Interviewer: The target is the DUF86 domain-containing protein from Cruoricaptor ignavus.

Target sequence: MKPEDEARLQHILDSADKILEIYSEVDFRKFSEDWRSQDLMIRHFEIIGEAAKHLSEELRNEYDDVEWRAVMGMRNLLIHQYFEVDVATVWNTVSWDLKPFKQKIEGILAKENKA

Starting nanobody, numbered sequentially along the chain: QVQLQESGGGLVQPGGSLRLSCAASGTNVFKNASGWYRQAPGKERELVASIYKDGYESYAESVEGRFTISRDNVKNTLYLQMNSLKPEDTAMYYCRDSSDTSWGQGTQVTVSS

Co-folded model of the target and the binder:
Amino acid sequence: MKPEDEARLQHILDSADKILEIYSEVDFRKFSEDWRSQDLMIRHFEIIGEAAKHLSEELRNEYDDVEWRAVMGMRNLLIHQYFEVDVATVWNTVSWDLKPFKQKIEGILAKENKA
Amino acid sequence: QVQLQESGGGLVQPGGSLRLSCAASGTNVFKNASGWYRQAPGKERELVASIYKDGYESYAESVEGRFTISRDNVKNTLYLQMNSLKPEDTAMYYCRDSSDTSWGQGTQVTVSS
């Protein structure tokens, strides 16, 4: 595995952990009223998407069980016209998708470190 | 360790109703986000309903007004009441808890004229 890919995968995990930390501290009602928490989660989703864009195509093709195009396009999914945050979509993404995604990234790192 | 078992699916005519159940084993189940997904033949799984720890409910646009999610924390059971069923609701239905990343066997719902 290229050192650049390993570093980017680690940045993805670090940002996913920060999103999960915020998620553990609020419920949906608080999140929907707190633009700071919303902005922090979206910022880290953008970091994840940007890091995924810079992964080698070889790595992304080898681990195609990850929906890389969805990950790289996350910002457009989470922000409506006029830069309005889709609060429900952000919350659903964290609630249902982020932890499985994180586990897949951890699996990539574990497999590549054995090779 | 959460194990989830879906039930209550079946064959029903358009306009009919079904109530799906999701029984859970283990502790601290359905304390955070819980929900129902469905997967129609040839399509990806989609989230159709969620209920969160604060009681907030979220629904896919295609089922809003027809489906109602609820939970009973005493029985450790999640429910999906499906009314006014349409052929396009035909799918395998799965429940999930946000603490669990695995899928169960699901329960088949078939809506046919």
């Amino acid at each position: 595995m290229k050192p650049e890919d390993e570093a980017r995968l680690q940045h993805i995990l670090d940002s996913a952990d920060k999103i999960l930390e915020i998620y553990s501290e609020v419920d949906f009602r608080k999140f929907s009223e707190d633009w700071r928490s919303q902005d922090l989660m979206i910022r880290h989703f953008e970091i994840i998407g940007e890091a995924a864009k810079h992964l080698s195509e070889e790595l992304r093709n080898e681990y195609d069980d990850v929906e890389w195009r969805a990950v790289m396009g996350m910002r457009n999914l989470l922000i409506h016209q006029y830069f309005e945050v889709d609060v429900a979509t952000v919350w659903n993404t964290v609630s249902w998708d982020l932890k499985p995604f994180k586990q897949k990234i951890e699996g990539i790192l574990a497999k590549e470190n054995k090779a | 360790q959460v194990q989830l078992q879906e039930s209550g699916g079946g064959l029903v005519q358009p306009g009919g109703s079904l109530r799906l159940s999701c029984a859970a084993s283990g502790t601290n189940v359905f304390k955070n986000a819980s929900g129902w997904y469905r997967q129609a033949p040839g399509k990806e799984r989609e989230l159709v309903a969620s209920i969160y720890k604060d009681g907030y409910e979220s629904y896919a646009e295609s089922v809003e007004g027809r489906f109602t999610i609820s939970r009973d924390n005493v029985k450790n059971t999640l429910y999906l009441q499906m009314n006014s069923l349409k052929p396009e609701d035909t799918a395998m239905y799965y429940c999930r808890d946000s603490s669990d990343t695995s899928w169960g066997q699901g329960t088949q719902v078939t809506v046919s004229s």

Designer: Every complex we discuss is a model, and every binding outcome is a prediction drawn from it.

Interviewer: Take the binder's S to R at position 34 in CDR1, with S to L at position 98 in CDR3. Both serines graze target W96, and S98 also brushes S95 and K99. What would you anticipate?

Designer: A decline in predicted binding, with no reliable pose. Larger side chains may crowd W96, though neither change can be blamed alone. The starting design remains the incumbent.

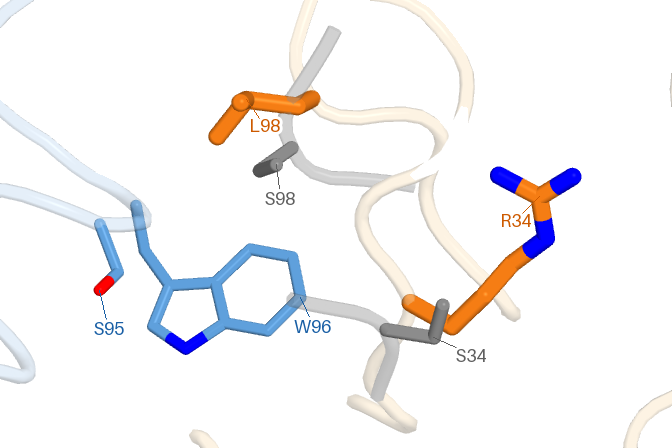
Changes at binder positions 34 and 98 near target S95 and W96, with old side chains gray, new ones orange and target residues blue. Here and below, any dashes link polar atoms that lie close in one sampled model; the discussion ignores those that don't recur across predictions.

Interviewer: Binder D54 in CDR2 lies against the like-charged target D27 and hydrogen-bonds to the backbone of R29. Does D to E at position 54 tend to improve or spoil binding?

Designer: It tends to spoil it in the prediction, leaving the pose uncertain. Glutamate keeps the charge but may overshoot that backbone. D54 stays.

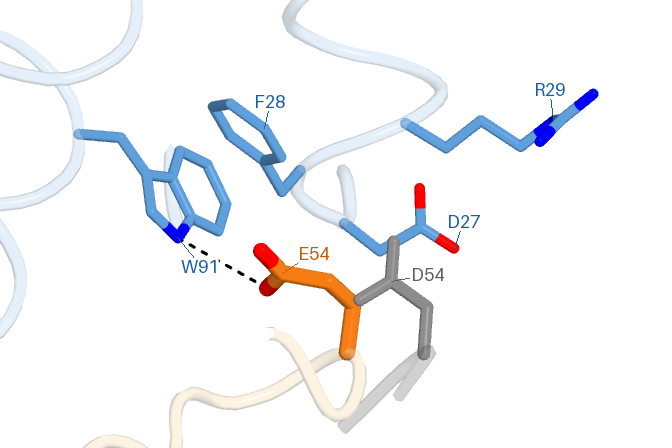
D to E at position 54, near target D27, F28 and R29.

Interviewer: Binder A33 in CDR1 rests on target W96. With A to V at position 33, is the variant stronger or weaker than the incumbent?

Designer: Stronger, as modelled, so it takes over. V33 still rests on W96 and adds a backbone hydrogen bond to it, and the extra methyls probably fill spare room. The pose shifts: binder L47 meets target A88, and binder S50 switches its hydrogen bond from W96 to N92. Binder Y52 gains target F28 but loses its bond to N92, while binder D54 comes off D27.

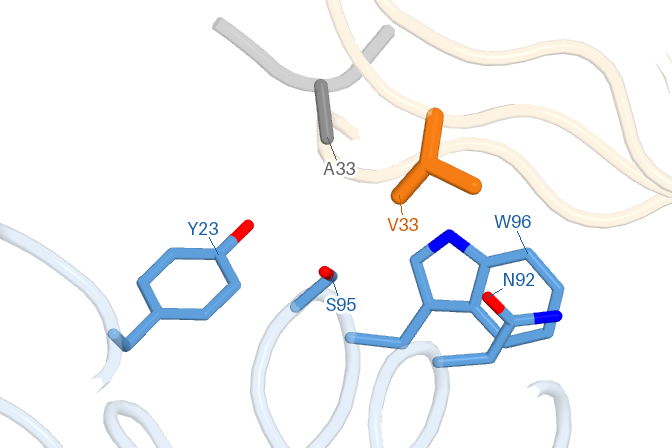
A to V at position 33, near target S95 and W96.

Interviewer: What would you expect from V to F at position 33, given those contacts with target W96?

Designer: A large predicted decline, without a dependable pose. The space seems to fit valine but not an aromatic ring, so V33 stays.

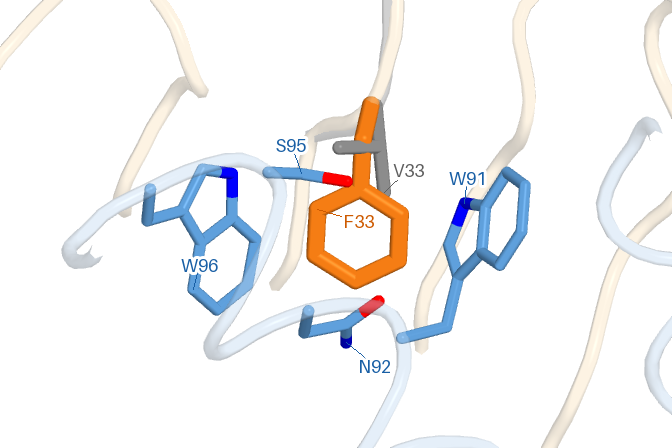
V to F at position 33, overlaid on the incumbent's pose near target W96.

Interviewer: Binder S50 in CDR2 now hydrogen-bonds to target N92. Does S to R at position 50 help or hurt?

Designer: It is predicted to hurt badly, and the model cannot place the binder with confidence. A long, charged side chain probably has nowhere to go where a small hydroxyl fits.

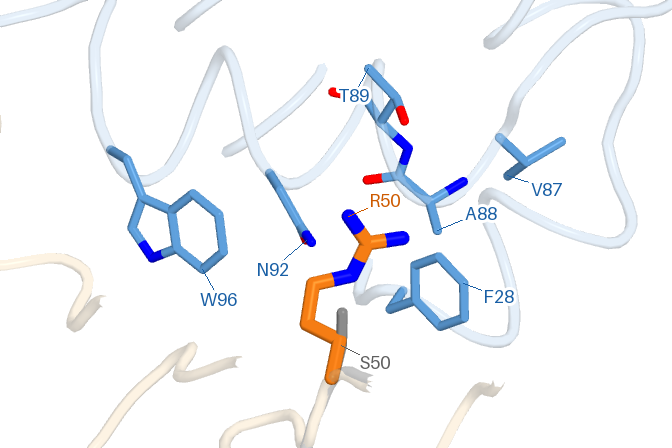
S to R at position 50, overlaid near target N92 and W96.

Interviewer: Consider S to K at position 50 with Y to K at position 52. The serine bonds to target N92, and the tyrosine lies against F28 and W91. Stronger or weaker?

Designer: Much weaker in the model, with no settled pose. Two positive charges presumably suit this aromatic patch poorly, though their effects cannot be separated.

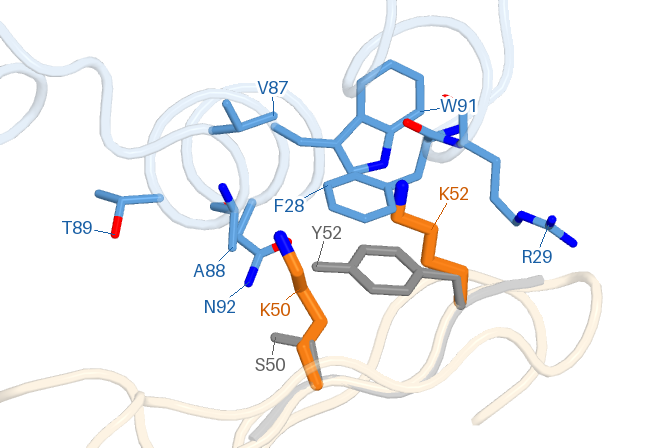
Lysines at binder positions 50 and 52, overlaid near target F28, W91 and N92.

Interviewer: What about Y to F at position 56 with R to S at position 96? Binder Y56 in CDR2 touches target F28 and R29. Binder R96 in CDR3 lies on target W96 and forms a salt bridge with D97.

Designer: A steep predicted decline, and no trustworthy pose. Serine could neither cover the tryptophan nor pair with the aspartate, but the lost tyrosine hydroxyl may also matter. Neither change is kept.

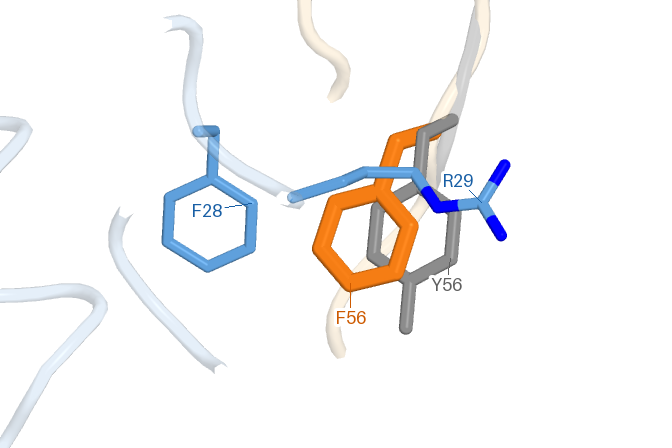
Y to F at position 56, overlaid near target F28 and R29.

Interviewer: Does S to A at position 34, with S to T at position 58 in CDR2, improve or spoil binding? The serines just brush target W96 and A88, respectively.

Designer: The pair improves predicted binding and joins V33 in the incumbent. A34 still only grazes W96, while T58 hydrogen-bonds to target N92. Binder Y52 regains its bond to N92, and S50 switches back to W96. The V33 backbone bond and the L47 contact with A88 go, and binder E44 approaches the like-charged target E67. Better bonding around N92 may explain the gain, but neither change is isolated.

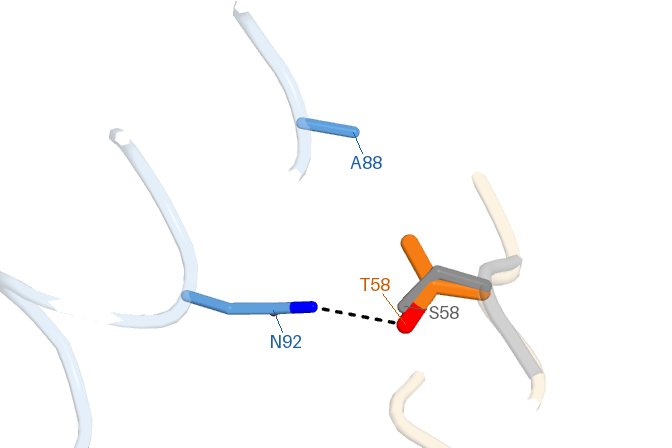
S to T at position 58, near target A88 and N92.

Interviewer: Binder S98 now sits against target W96. Is S to G at position 98 stronger or weaker?

Designer: Far weaker, by prediction, with the pose in doubt. Glycine removes the contacting side chain and may loosen CDR3.

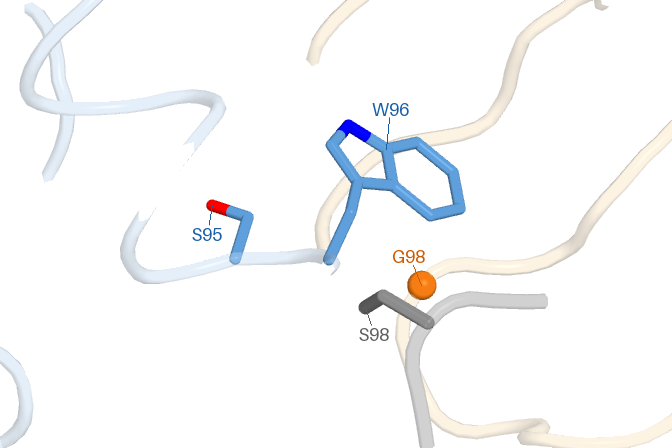
S to G at position 98, near target S95 and W96.

Interviewer: Binder D54 now forms a salt bridge with target R29. What do you anticipate from D to N at position 54?

Designer: A large decline in computed binding, and no convincing pose. Asparagine keeps the size but loses the charge. Together with the glutamate variant, that suggests both length and charge matter.

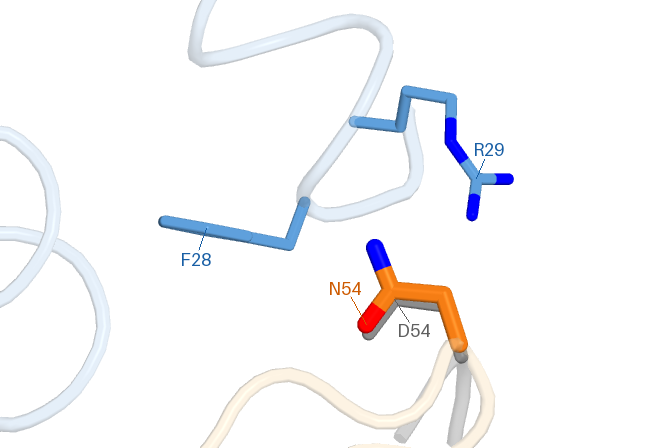
D to N at position 54, overlaid near target F28 and R29.

Interviewer: Binder Y52 contacts target F28, W91 and N92, and hydrogen-bonds to N92 and the A88 backbone. Does Y to L at position 52 help or hurt?

Designer: It hurts predicted binding greatly, and no reliable pose emerges. Leucine is hydrophobic but lacks the flat ring and hydroxyl that seem to anchor this spot.

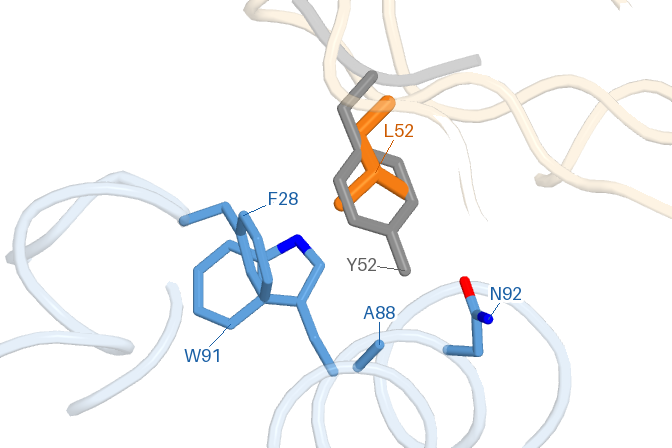
Y to L at position 52, near target F28, A88, W91 and N92.

Interviewer: Binder R96 still lies on target W96. Stronger or weaker with R to M at position 96?

Designer: Much weaker, as modelled, with an uncertain pose. Methionine is also long, so the loss may reflect arginine's flat, positive tip, which pairs well with aromatic rings.

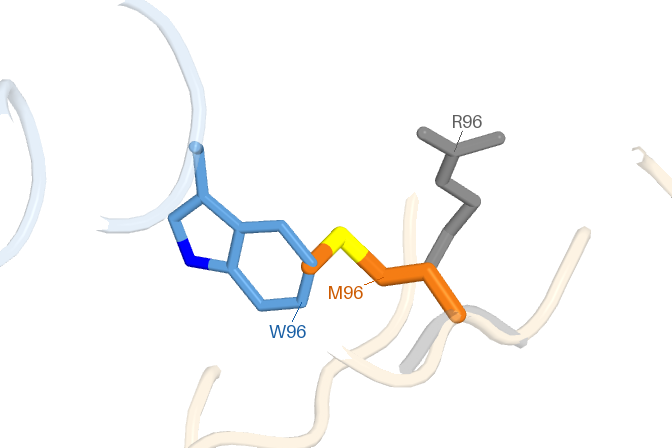
R to M at binder position 96, overlaid near target W96.

Interviewer: What would you expect from Y to I at position 52, replacing the tyrosine that touches target F28, A88, W91 and N92?

Designer: A sharp predicted decline, again without a secure pose. Like leucine, isoleucine cannot supply the side-chain hydrogen bonds or aromatic contact, which probably explains it.

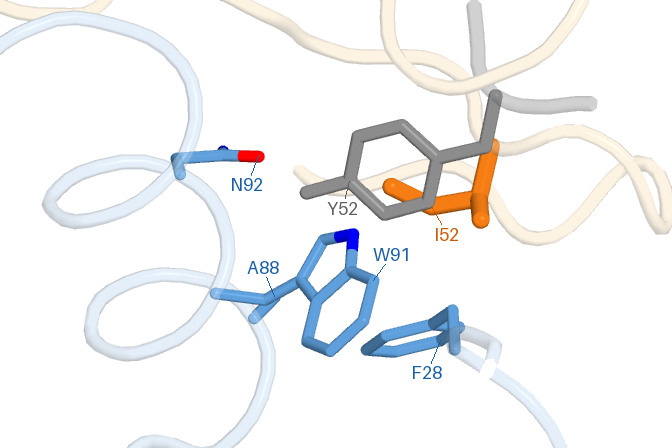
Y to I at position 52, near target F28, A88, W91 and N92.

Interviewer: Binder Y56 leans on target F28. Does Y to S at position 56 improve or spoil binding?

Designer: It improves predicted binding greatly, giving a new incumbent. S56 still touches F28. Binder D54 gains contact with target D27 and a hydrogen bond to the F28 backbone, binder S50 regains N92, and binder E44 moves away from target E67. Removing the ring probably lets CDR2 settle closer.

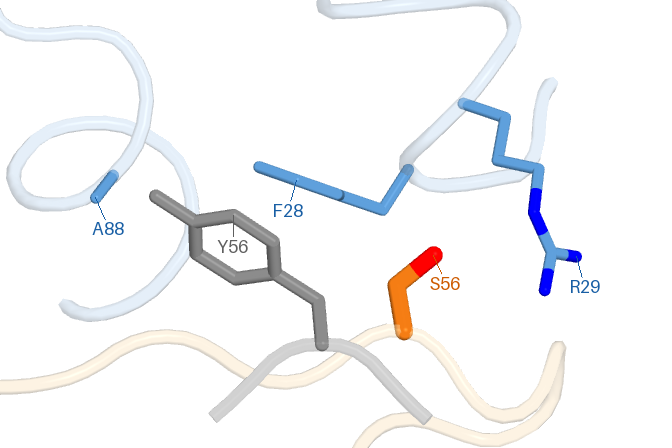
Y to S at position 56, near target F28, R29 and A88.

Interviewer: Binder N32 in CDR1 has no lasting contact with the target. Is N to D at position 32 stronger or weaker?

Designer: Neither; it is predicted to bind about equally. D32 makes no lasting contact either, so the charge probably has little to act on. The incumbent keeps N32.

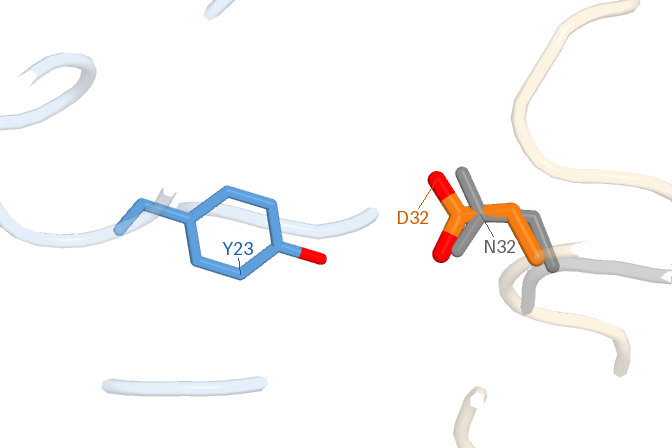
N to D at position 32, with target Y23.

Interviewer: Binder G55 in CDR2 just grazes target R29. What do you anticipate from G to V at position 55?

Designer: A large predicted decline, with no dependable pose. Glycine may permit a tight turn that positions binder D54, and branched valine could distort it.

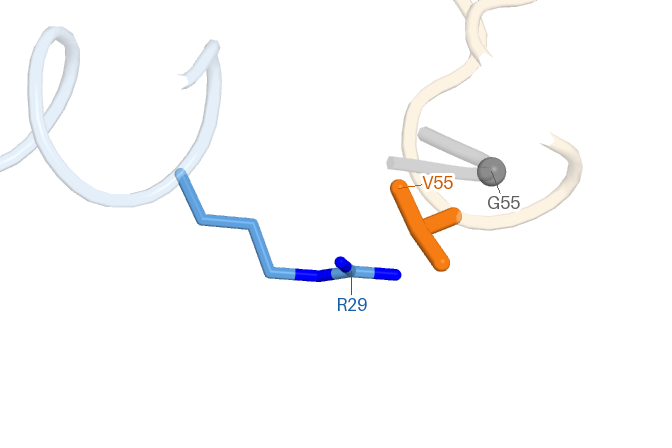
G to V at position 55, overlaid near target R29.

Interviewer: Binder D100 in CDR3 makes no consistent target contact. Does D to Y at position 100 help or hurt?

Designer: It hurts considerably in the prediction, although Y100 makes none either. Three links go: binder L47 with target N92, S50 with W96, and the D54 salt bridge with R29. Three appear: binder V33's backbone bond to target W96, Y52's packing against N92, and R96's salt bridge with D97. The effect seems indirect, and the contacts do not clearly explain it. D100 stays.

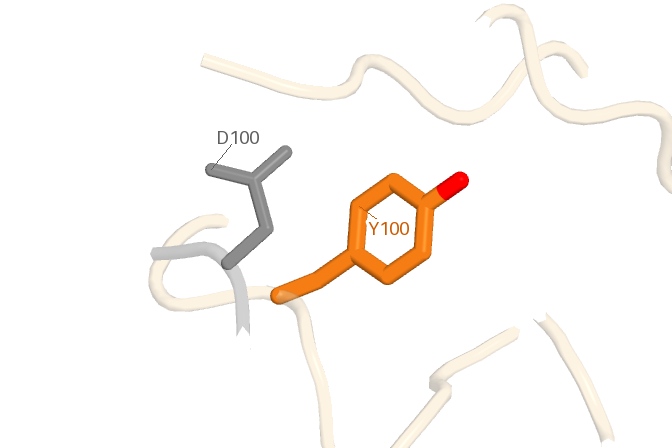
D to Y at position 100, with no target residue close enough to draw.

Interviewer: Binder S56 touches target F28. Stronger or weaker with S to L at position 56?

Designer: Far weaker, as computed, with the pose unresolved. Leucine might seem a natural partner for phenylalanine, but, like tyrosine, it is probably too bulky here.

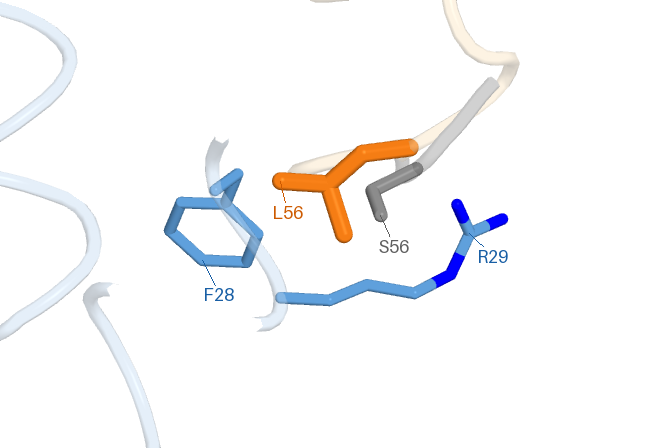
S to L at position 56, overlaid near target F28 and R29.

Interviewer: Which design comes out best overall?

Designer: The one carrying V33, A34, S56 and T58. It is predicted to bind far better than the start, with a confidently modelled interface.

Final sequence: QVQLQESGGGLVQPGGSLRLSCAASGTNVFKNVAGWYRQAPGKERELVASIYKDGSETYAESVEGRFTISRDNVKNTLYLQMNSLKPEDTAMYYCRDSSDTSWGQGTQVTVSS

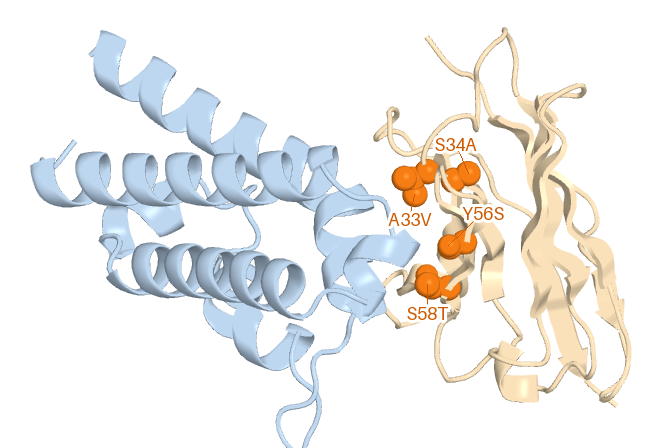
The final complex, target pale blue and binder pale orange, with side chains that differ from the start as orange spheres.

Interviewer: What does this target want from a binder?

Designer: The predictions favor surrounding target W96 with the binder's V33, R96 and S98, plus framework Y37 and L47. Position 33 suits a modest hydrophobic side chain, 96 an arginine and 98 a serine.

In CDR2, they favor a small hydroxyl at 50, bonding to target N92 and W96, and tyrosine at 52, lying against F28 and W91 and bonding to N92. A short acid at 54 pairs with target R29 despite the nearby D27. Glycine suits 55, and serine at 56 touches F28. T58, which ends up against target F28 and A88, is favored only as a pair with A34.

They disfavor bulk at binder positions 33, 50, 55 and 56, aliphatic replacements at 52, a longer or neutral residue at 54, methionine at 96 and glycine at 98. Even away from the contacts, tyrosine at 100 is one to avoid.